# A minibinder against cyclic pyranopterin monophosphate synthase

The surface to be covered on cyclic pyranopterin monophosphate synthase is the side of a helix. Alanine, valine, isoleucine and methionine form a nonpolar patch there, bordered by charged side chains from the helix itself, a loop and a nearby strand. A 70-residue minibinder lays its beta sheet across this patch.

Target sequence: MNEFNQSDSATLTHLDAEGRANMVDVSEKDPTNREAQAQAWIRMQPATLKLIQQNGHPKGDVFAVARIAGIMAAKKTHELIPLCHPLMLSAIHIELQAIEPDRIRIVSTCRLNGRTGVELEALTAASVAALTIYDMCKAVDRGMIIENIQLLRKHGGKSGNFEASVAQ

Starting binder: MLKERLAKAYETALAYVRERYGDDVEPVISAPGIRNGDLHVAYVFKLPDGRYLFVNVVDGKIRNAFEIKL

Predicted structure:
Amino acid sequence: MNEFNQSDSATLTHLDAEGRANMVDVSEKDPTNREAQAQAWIRMQPATLKLIQQNGHPKGDVFAVARIAGIMAAKKTHELIPLCHPLMLSAIHIELQAIEPDRIRIVSTCRLNGRTGVELEALTAASVAALTIYDMCKAVDRGMIIENIQLLRKHGGKSGNFEASVAQ
Amino acid sequence: MLKERLAKAYETALAYVRERYGDDVEPVISAPGIRNGDLHVAYVFKLPDGRYLFVNVVDGKIRNAFEIKL
């Protein structure tokens, strides 16, 4: 998670002792290799999934556009999440998998060598990739549902590792 | 082997963009993926006039390209 650049602290990671929201100061931490992986699902009519898989969609390769959108979103997370640090991500990877008959699973992976975690960047990337699929396909399937936005794992940093209970 | 396929995809995309927009283009995003065994790599290039071009390379060939906003 984000540990900020100038002022901060507290029981909640983004509040000072007076309850004011602040970025967490990370200037005294050593850089480490940080990784986070998140998922999102988007559910649709089976016919919509077939259209996407057959590249029959008028806007072309839905997966390719969603990958770009997710990468952009990871890089711009600090513009969307008010107390998140601007980060120089070293790797952003978006994996999309059609899951028949009616879903696409999106898995994002974000890495950096630095002083803050990248959980929010991974979550944002997966979420915006899903939104992009919705936007491209809404004319044929307005009822698509984005679901199960979830951190799958994190690694690195002094706050330790996390692994979600994986059923899927 | 995958590294070589990625390098060829990039060369194909870069040549495509340079042929149409000149040599002063900058790659800004690379987004590889595998679908049914085929390598799909989406790129975004910044053009000399400040516009951005999406370029999709599928298994070493240009699939489509169009302007996007960043």

All structures and outcomes here are computed, with the effect of each change inferred from a predicted interface and never measured. Each step makes replacements in the parent, the best binder so far.

## The helix face and its polar borders

Problem 1. Binder Ile29 rests on target Ile68, Ile71 and Met72, and binder Val44 also meets Ile68. Do I29L and V44I tend to improve or spoil predicted binding?

Solution. They spoil it badly, and the parent stays. The variant cannot be placed reliably, so there are no new contacts to explain the loss. Both replacements remain nonpolar, which suggests that shape matters too.

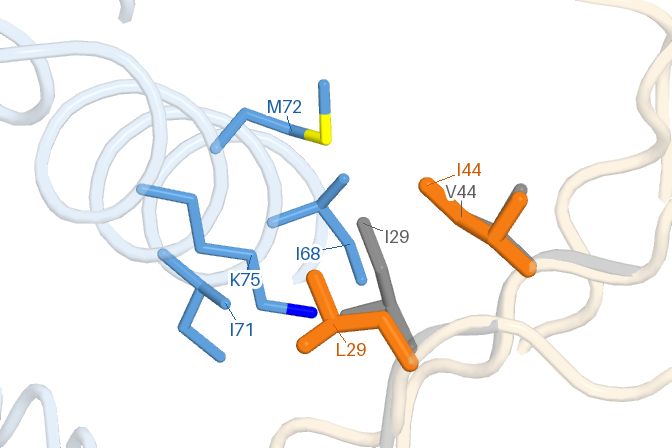
I29L and V44I on the parent's pose beside target Ile68, Ile71, Met72 and Lys75, with old side chains gray, new ones orange and target residues blue. Only one of the repeated predictions is pictured each time, with dashes for its possible hydrogen bonds; some don't hold up in repeat predictions, and the text doesn't count them.

Problem 2. Binder Gly33 grazes target Arg67, and binder Asn64 skims the target loop from Lys59 to Asp61. Is the target predicted to be bound less tightly after G33S and N64S?

Solution. No, more tightly, and both replacements carry forward. Ser33 lies against target Arg67 and hydrogen-bonds to Glu95, while Ser64 still only skims the loop. Binder Ala31 loses its packing on target Ile68, and binder Arg35 its hydrogen bond to the target's Gln53 backbone. A hydroxyl suits a carboxylate partner like Glu95, but either replacement could account for the gain.

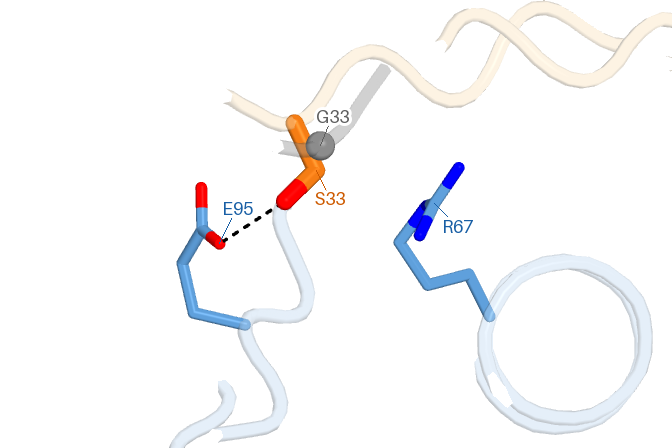
G33S beside target Arg67 and Glu95.

Problem 3. S33G removes the serine that meets target Arg67 and Glu95, and S64E replaces the one near target Lys59 and Gly60. Would the pair be expected to mature affinity?

Solution. No, predicted affinity stays about flat, and the parent keeps its serines. Gly33 again grazes Arg67, while Glu64 packs against target Gly60 and hydrogen-bonds to the Asp61 backbone. Binder Ala31 regains target Ile68, and binder Arg35 gains a hydrogen bond to target Asn55. These contacts may offset the lost bond to Glu95.

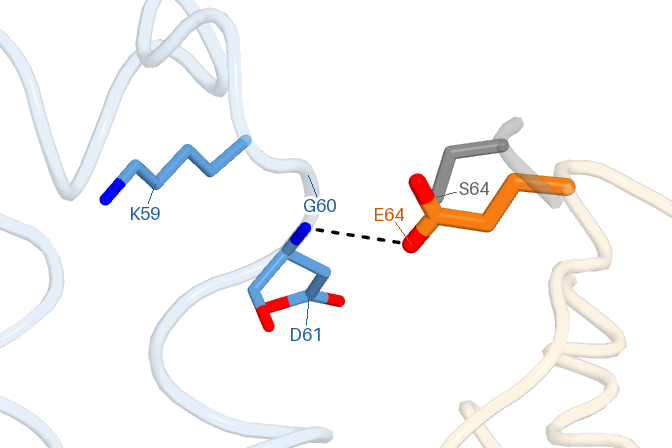
S64E beside target Lys59, Gly60 and Asp61.

## Around the nonpolar patch

Problem 4. Binder Ala42, in the second strand, sits against target Ala64 and Ile68. Binder Phe66, in the fourth, leans on target Lys59. Do A42L and F66I help or harm modelled binding?

Solution. They harm it greatly and are dropped. No dependable pose emerges. Leucine may be too large for the space between sheet and helix, though losing the aromatic ring could also matter.

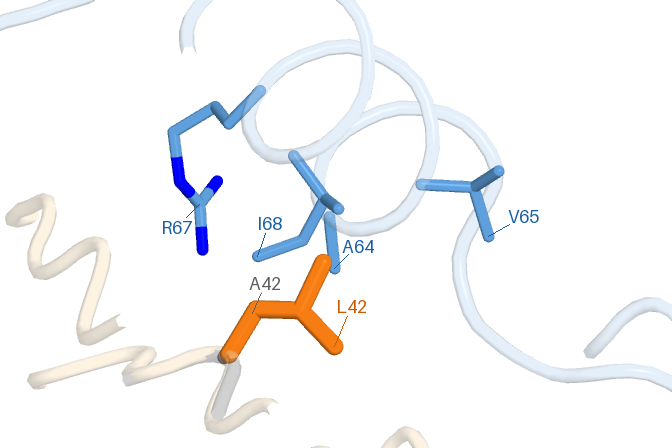
A42L on the parent's pose beside target Ala64, Val65, Arg67 and Ile68.

Problem 5. In the parent's first strand, Ile29 covers target Ile68 and Ile71, and Ser33 engages target Arg67 and Glu95. Will predicted binding be looser after I29Y and S33M?

Solution. Yes, far looser, so the parent stands. The binder's placement becomes uncertain. Tyrosine adds bulk and methionine gives up the serine hydroxyl, and either might be responsible.

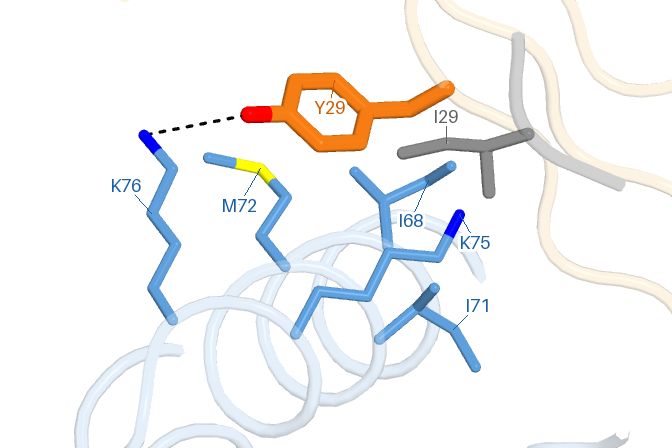
I29Y beside target Ile68, Ile71, Met72, Lys75 and Lys76.

Problem 6. Return to binder Ala42, over target Ala64 and Ile68, and binder Phe66, on target Lys59. Would A42L with F66W count as affinity-maturing in the prediction?

Solution. No, computed affinity erodes sharply, and neither is kept. Again there is no trustworthy pose. Keeping an aromatic ring at 66 brings no rescue, so suspicion shifts toward Leu42.

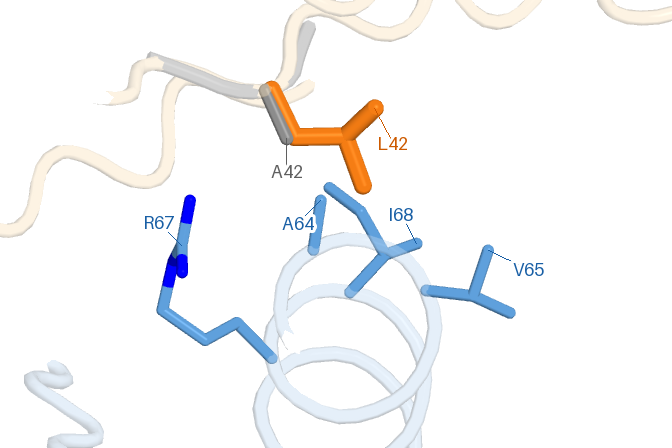
A42L overlaid on the parent's pose with target Ala64, Val65, Arg67 and Ile68.

Problem 7. Binder Ile29 touches target Ile68 and Ile71, and binder Ala42 touches target Ala64 and Ile68. Do I29T and A42D tend to improve or spoil predicted binding?

Solution. They spoil it severely and are discarded. The complex is too uncertain to read, but burying a carboxylate against nonpolar side chains is usually costly, and threonine offers less nonpolar surface than isoleucine.

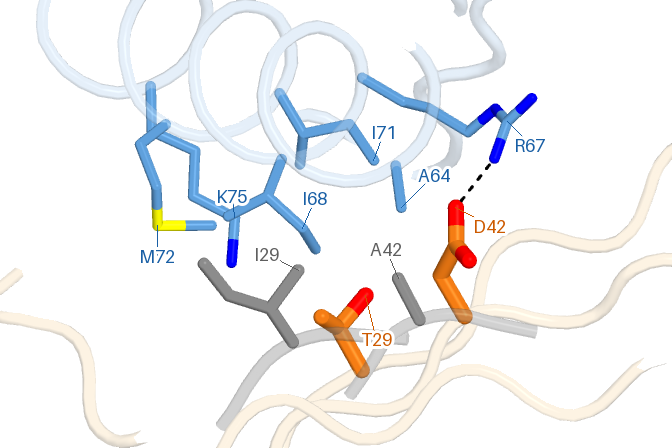
I29T and A42D beside target Ala64, Ile68, Ile71 and Met72.

Problem 8. Binder Val28 brushes target Lys75, and the binder's terminal Leu70 rests on target Met72. Is the target expected to be held less tightly after V28F and L70M?

Solution. No, about equally tightly, and the parent is unchanged. Phe28 reaches Met72, and Met70 preserves the contact leucine made. This end of the patch seems to accept other nonpolar side chains without rewarding the added packing.

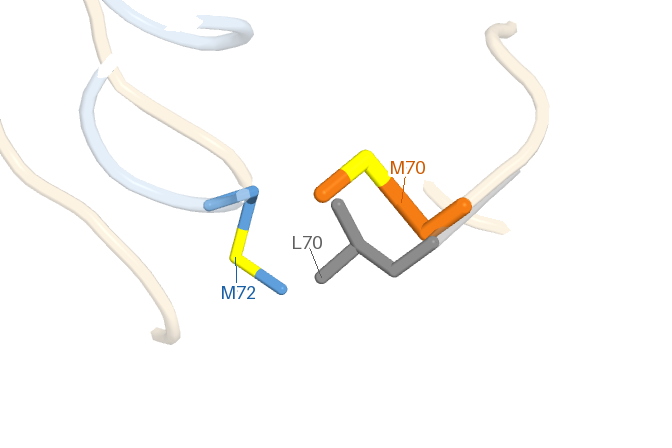
L70M beside target Met72.

## Along the binder's first strand

Problem 9. Binder Arg35 forms a salt bridge with target Asp61 and lies against Phe63. Arg5, in the binder's helix, has no lasting contact with the target. Would R5E and R35Q mature computed affinity?

Solution. Yes, they mature it, and both join the parent. Gln35 keeps Phe63 without the salt bridge, and Glu5 makes no steady contact. Binder Ser64 gains a hydrogen bond to target Asp61, and binder Phe66 reaches target Val65. The sheet may settle better, or the lower net charge may help; this step cannot separate the replacements.

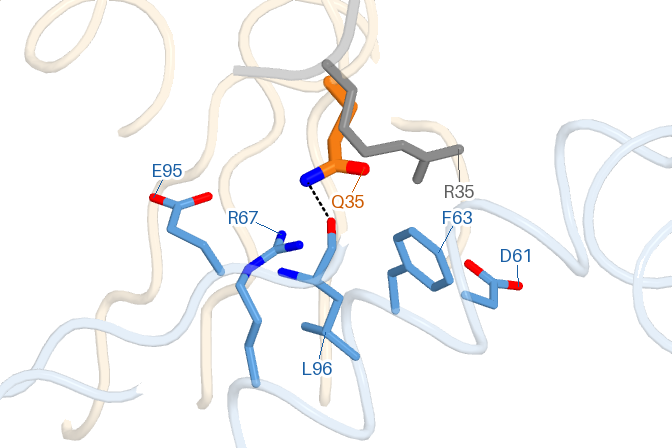
R35Q beside target Asp61, Phe63, Arg67, Glu95 and Leu96.

Problem 10. Binder Ala31 makes a backbone hydrogen bond to target Arg67, while binder Pro27 has no stable target contact. Will the modelled grip be weaker after P27L and A31S?

Solution. No, stronger, and this variant becomes the parent. Ser31 retains the backbone bond and adds side-chain hydrogen bonding to Arg67. Leu27 finds no steady partner, and binder Phe66 slips off target Val65. A small hydroxyl beside arginine is a plausible benefit, though removing proline could also favor the strand.

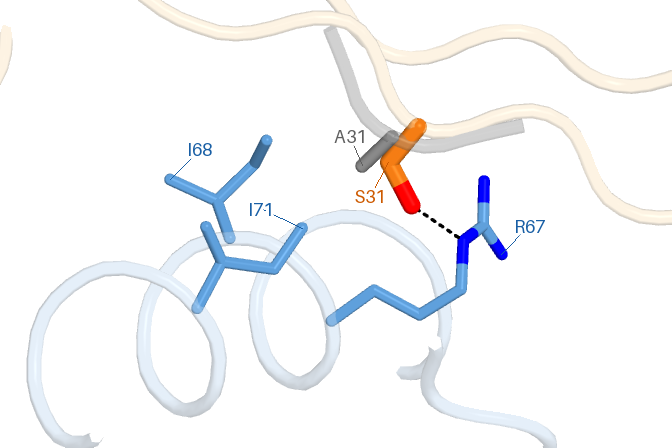
A31S beside target Arg67, Ile68 and Ile71.

## Beside the target loop

Problem 11. Binder His40 lightly touches target Asp61 and Arg67, and binder Phe66 lies along target Lys59. Do H40M and F66I improve or spoil predicted binding?

Solution. They spoil it by a wide margin, and the parent remains. Met40 only grazes target Gly60 and Arg67, Ile66 has no steady contact, and binder Ser33 loses its bond to target Glu95. Weakened contacts on both polar borders may explain the drop.

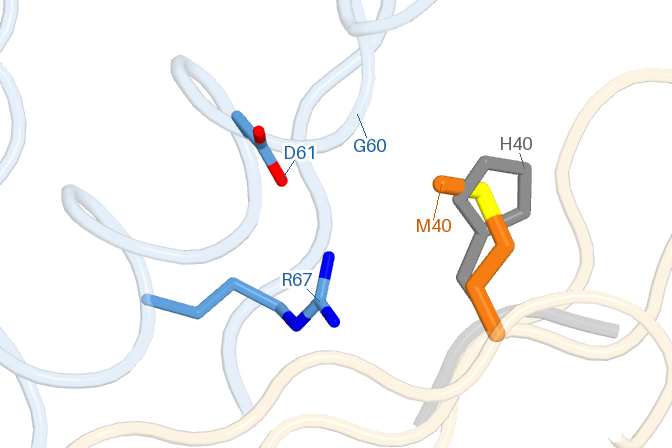
H40M beside target Gly60, Asp61 and Arg67.

Problem 12. In the binder's fourth strand, Arg63 skims target Asn55 and Asp61, and Phe66 meets target Lys59. Would R63W with F66W be predicted to mature affinity?

Solution. No, predicted affinity erodes, and both are set aside. Trp63 just reaches Asp61, while Trp66 covers target Lys59 and Val65. These contacts do not readily explain the loss.

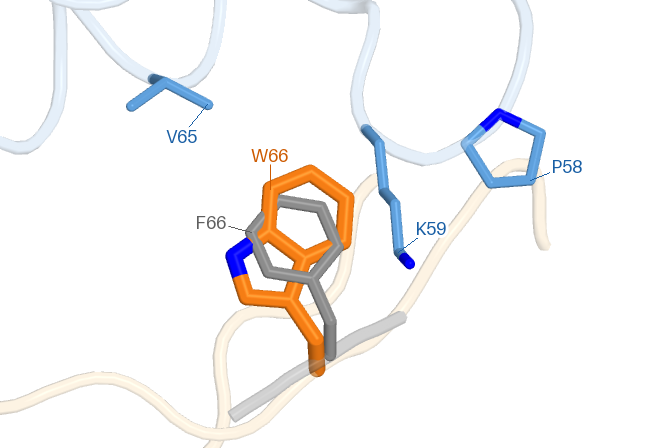
F66W beside target Pro58, Lys59 and Val65.

## Where sheet meets helix

Problem 13. Binder Val41 brushes target Arg67, and its neighbor Ala42 faces target Ala64 and Ile68. Is the target predicted to be bound less tightly after V41R and A42L?

Solution. Yes, much less tightly, so neither is retained. No reliable arrangement is found. Crowding at 42 would again fit, although arginine at 41 might disturb the binder's fold or repel Arg67.

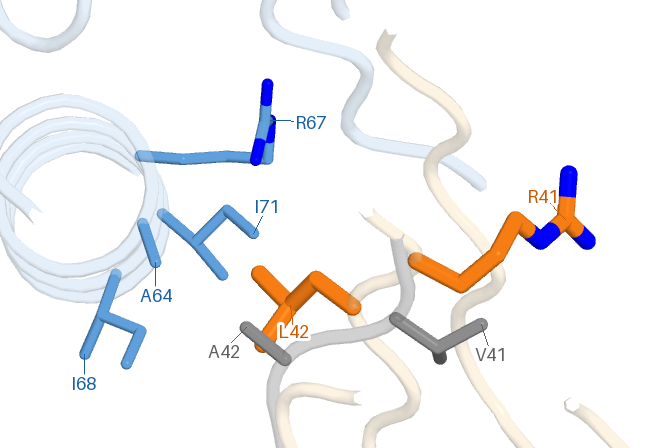
V41R and A42L beside target Ala64, Arg67, Ile68 and Ile71.

Problem 14. A42L enlarges the side chain over target Ala64 and Ile68, while L70A shortens the one on target Met72. Does this trade help or hurt computed binding?

Solution. It hurts greatly, and the parent holds. The pose is again uncertain. Leu42 has now fared badly with every companion, which suggests a size limit, although it is never tested alone.

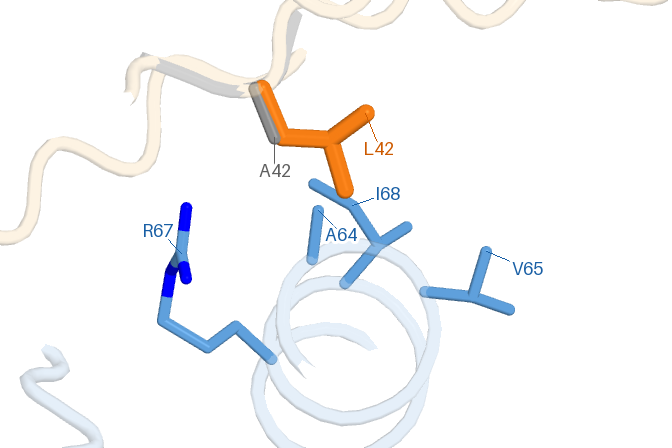
A42L placed on the parent's pose near target Ala64, Val65, Arg67 and Ile68.

Problem 15. Binder Phe54, in the third strand, spans target Ala64, Val65 and Ile68, while binder Arg63 skirts target Asn55 and Asp61. Would F54V and R63Y mature modelled affinity?

Solution. No, it falls steeply, and both are rejected. The variant has no convincing placement. Valine is probably too short to cover what the ring covers, though Tyr63 may contribute to the loss.

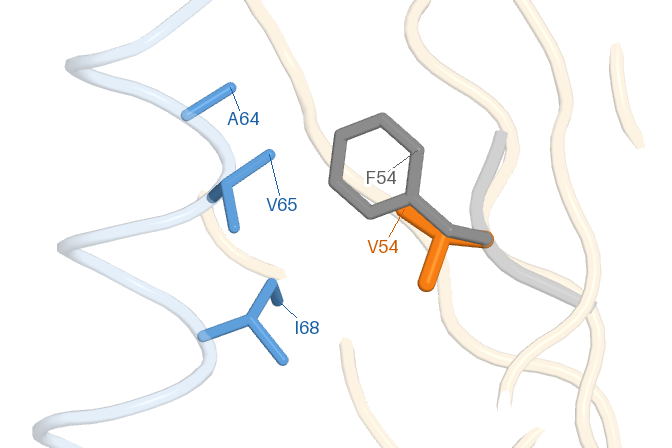
F54V on the parent's pose beside target Ala64, Val65 and Ile68.

Problem 16. Binder Ser31 hydrogen-bonds to target Arg67 through backbone and side chain, and binder Pro32 grazes target Arg67, His93 and Glu95. Do S31T and P32Y tend to improve or spoil predicted binding?

Solution. They spoil it heavily, and the parent stays. Thr31 lies against target Ile68 and Ile71 without the bonds to Arg67, Tyr32 only brushes Arg67 and His93, and binder Ser33 loses its bond to target Glu95. The added methyl group or the exchange of proline for tyrosine may shift the strand away from its polar partners.

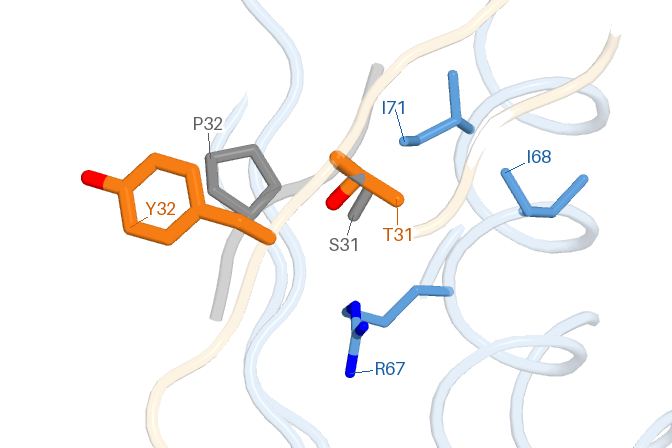
S31T and P32Y beside target Arg67, Ile68 and Ile71.

## The whole interface

The best design comes from step 10 and carries R5E, P27L, A31S, G33S, R35Q and N64S. Its interface is modelled with confidence, and its predicted binding is far better than that of the starting binder.

Final binder: MLKEELAKAYETALAYVRERYGDDVELVISSPSIQNGDLHVAYVFKLPDGRYLFVNVVDGKIRSAFEIKL

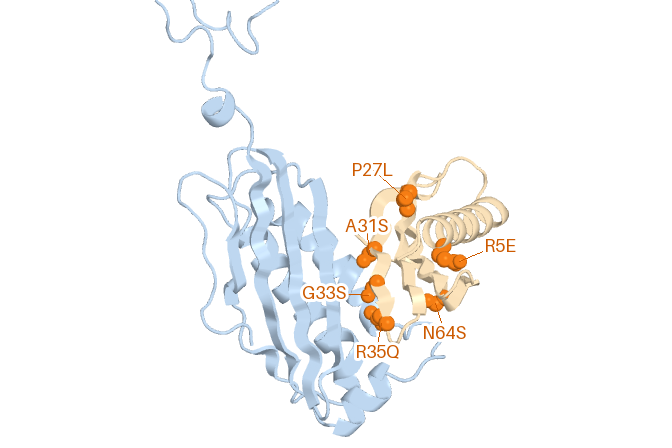
The final complex, with the target pale blue, the binder pale orange and side chains that differ from the start as orange spheres.

The predictions favor a closely fitted nonpolar center. Binder Ile29, Ala42, Val44 and Phe54 surround target Ile68, with branched side chains at 29 and 44, a very small one at 42 and an aromatic ring at 54. Farther out, leucine or methionine at 70 covers target Met72, and Phe66 rests on target Lys59.

At the borders, they favor uncharged polar side chains: Ser31 and Ser33 for target Arg67 and Glu95, Gln35 against target Phe63, and Asn56 hydrogen-bonded to target Asp61.

Because the replacements come in pairs, the warnings about single positions are inferences. The predictions argue against bulk or charge at binder position 42, reshaping Ile29, shrinking Phe54 or Phe66, and any change that pulls the first strand from its hydrogen bonds with target Arg67 and Glu95.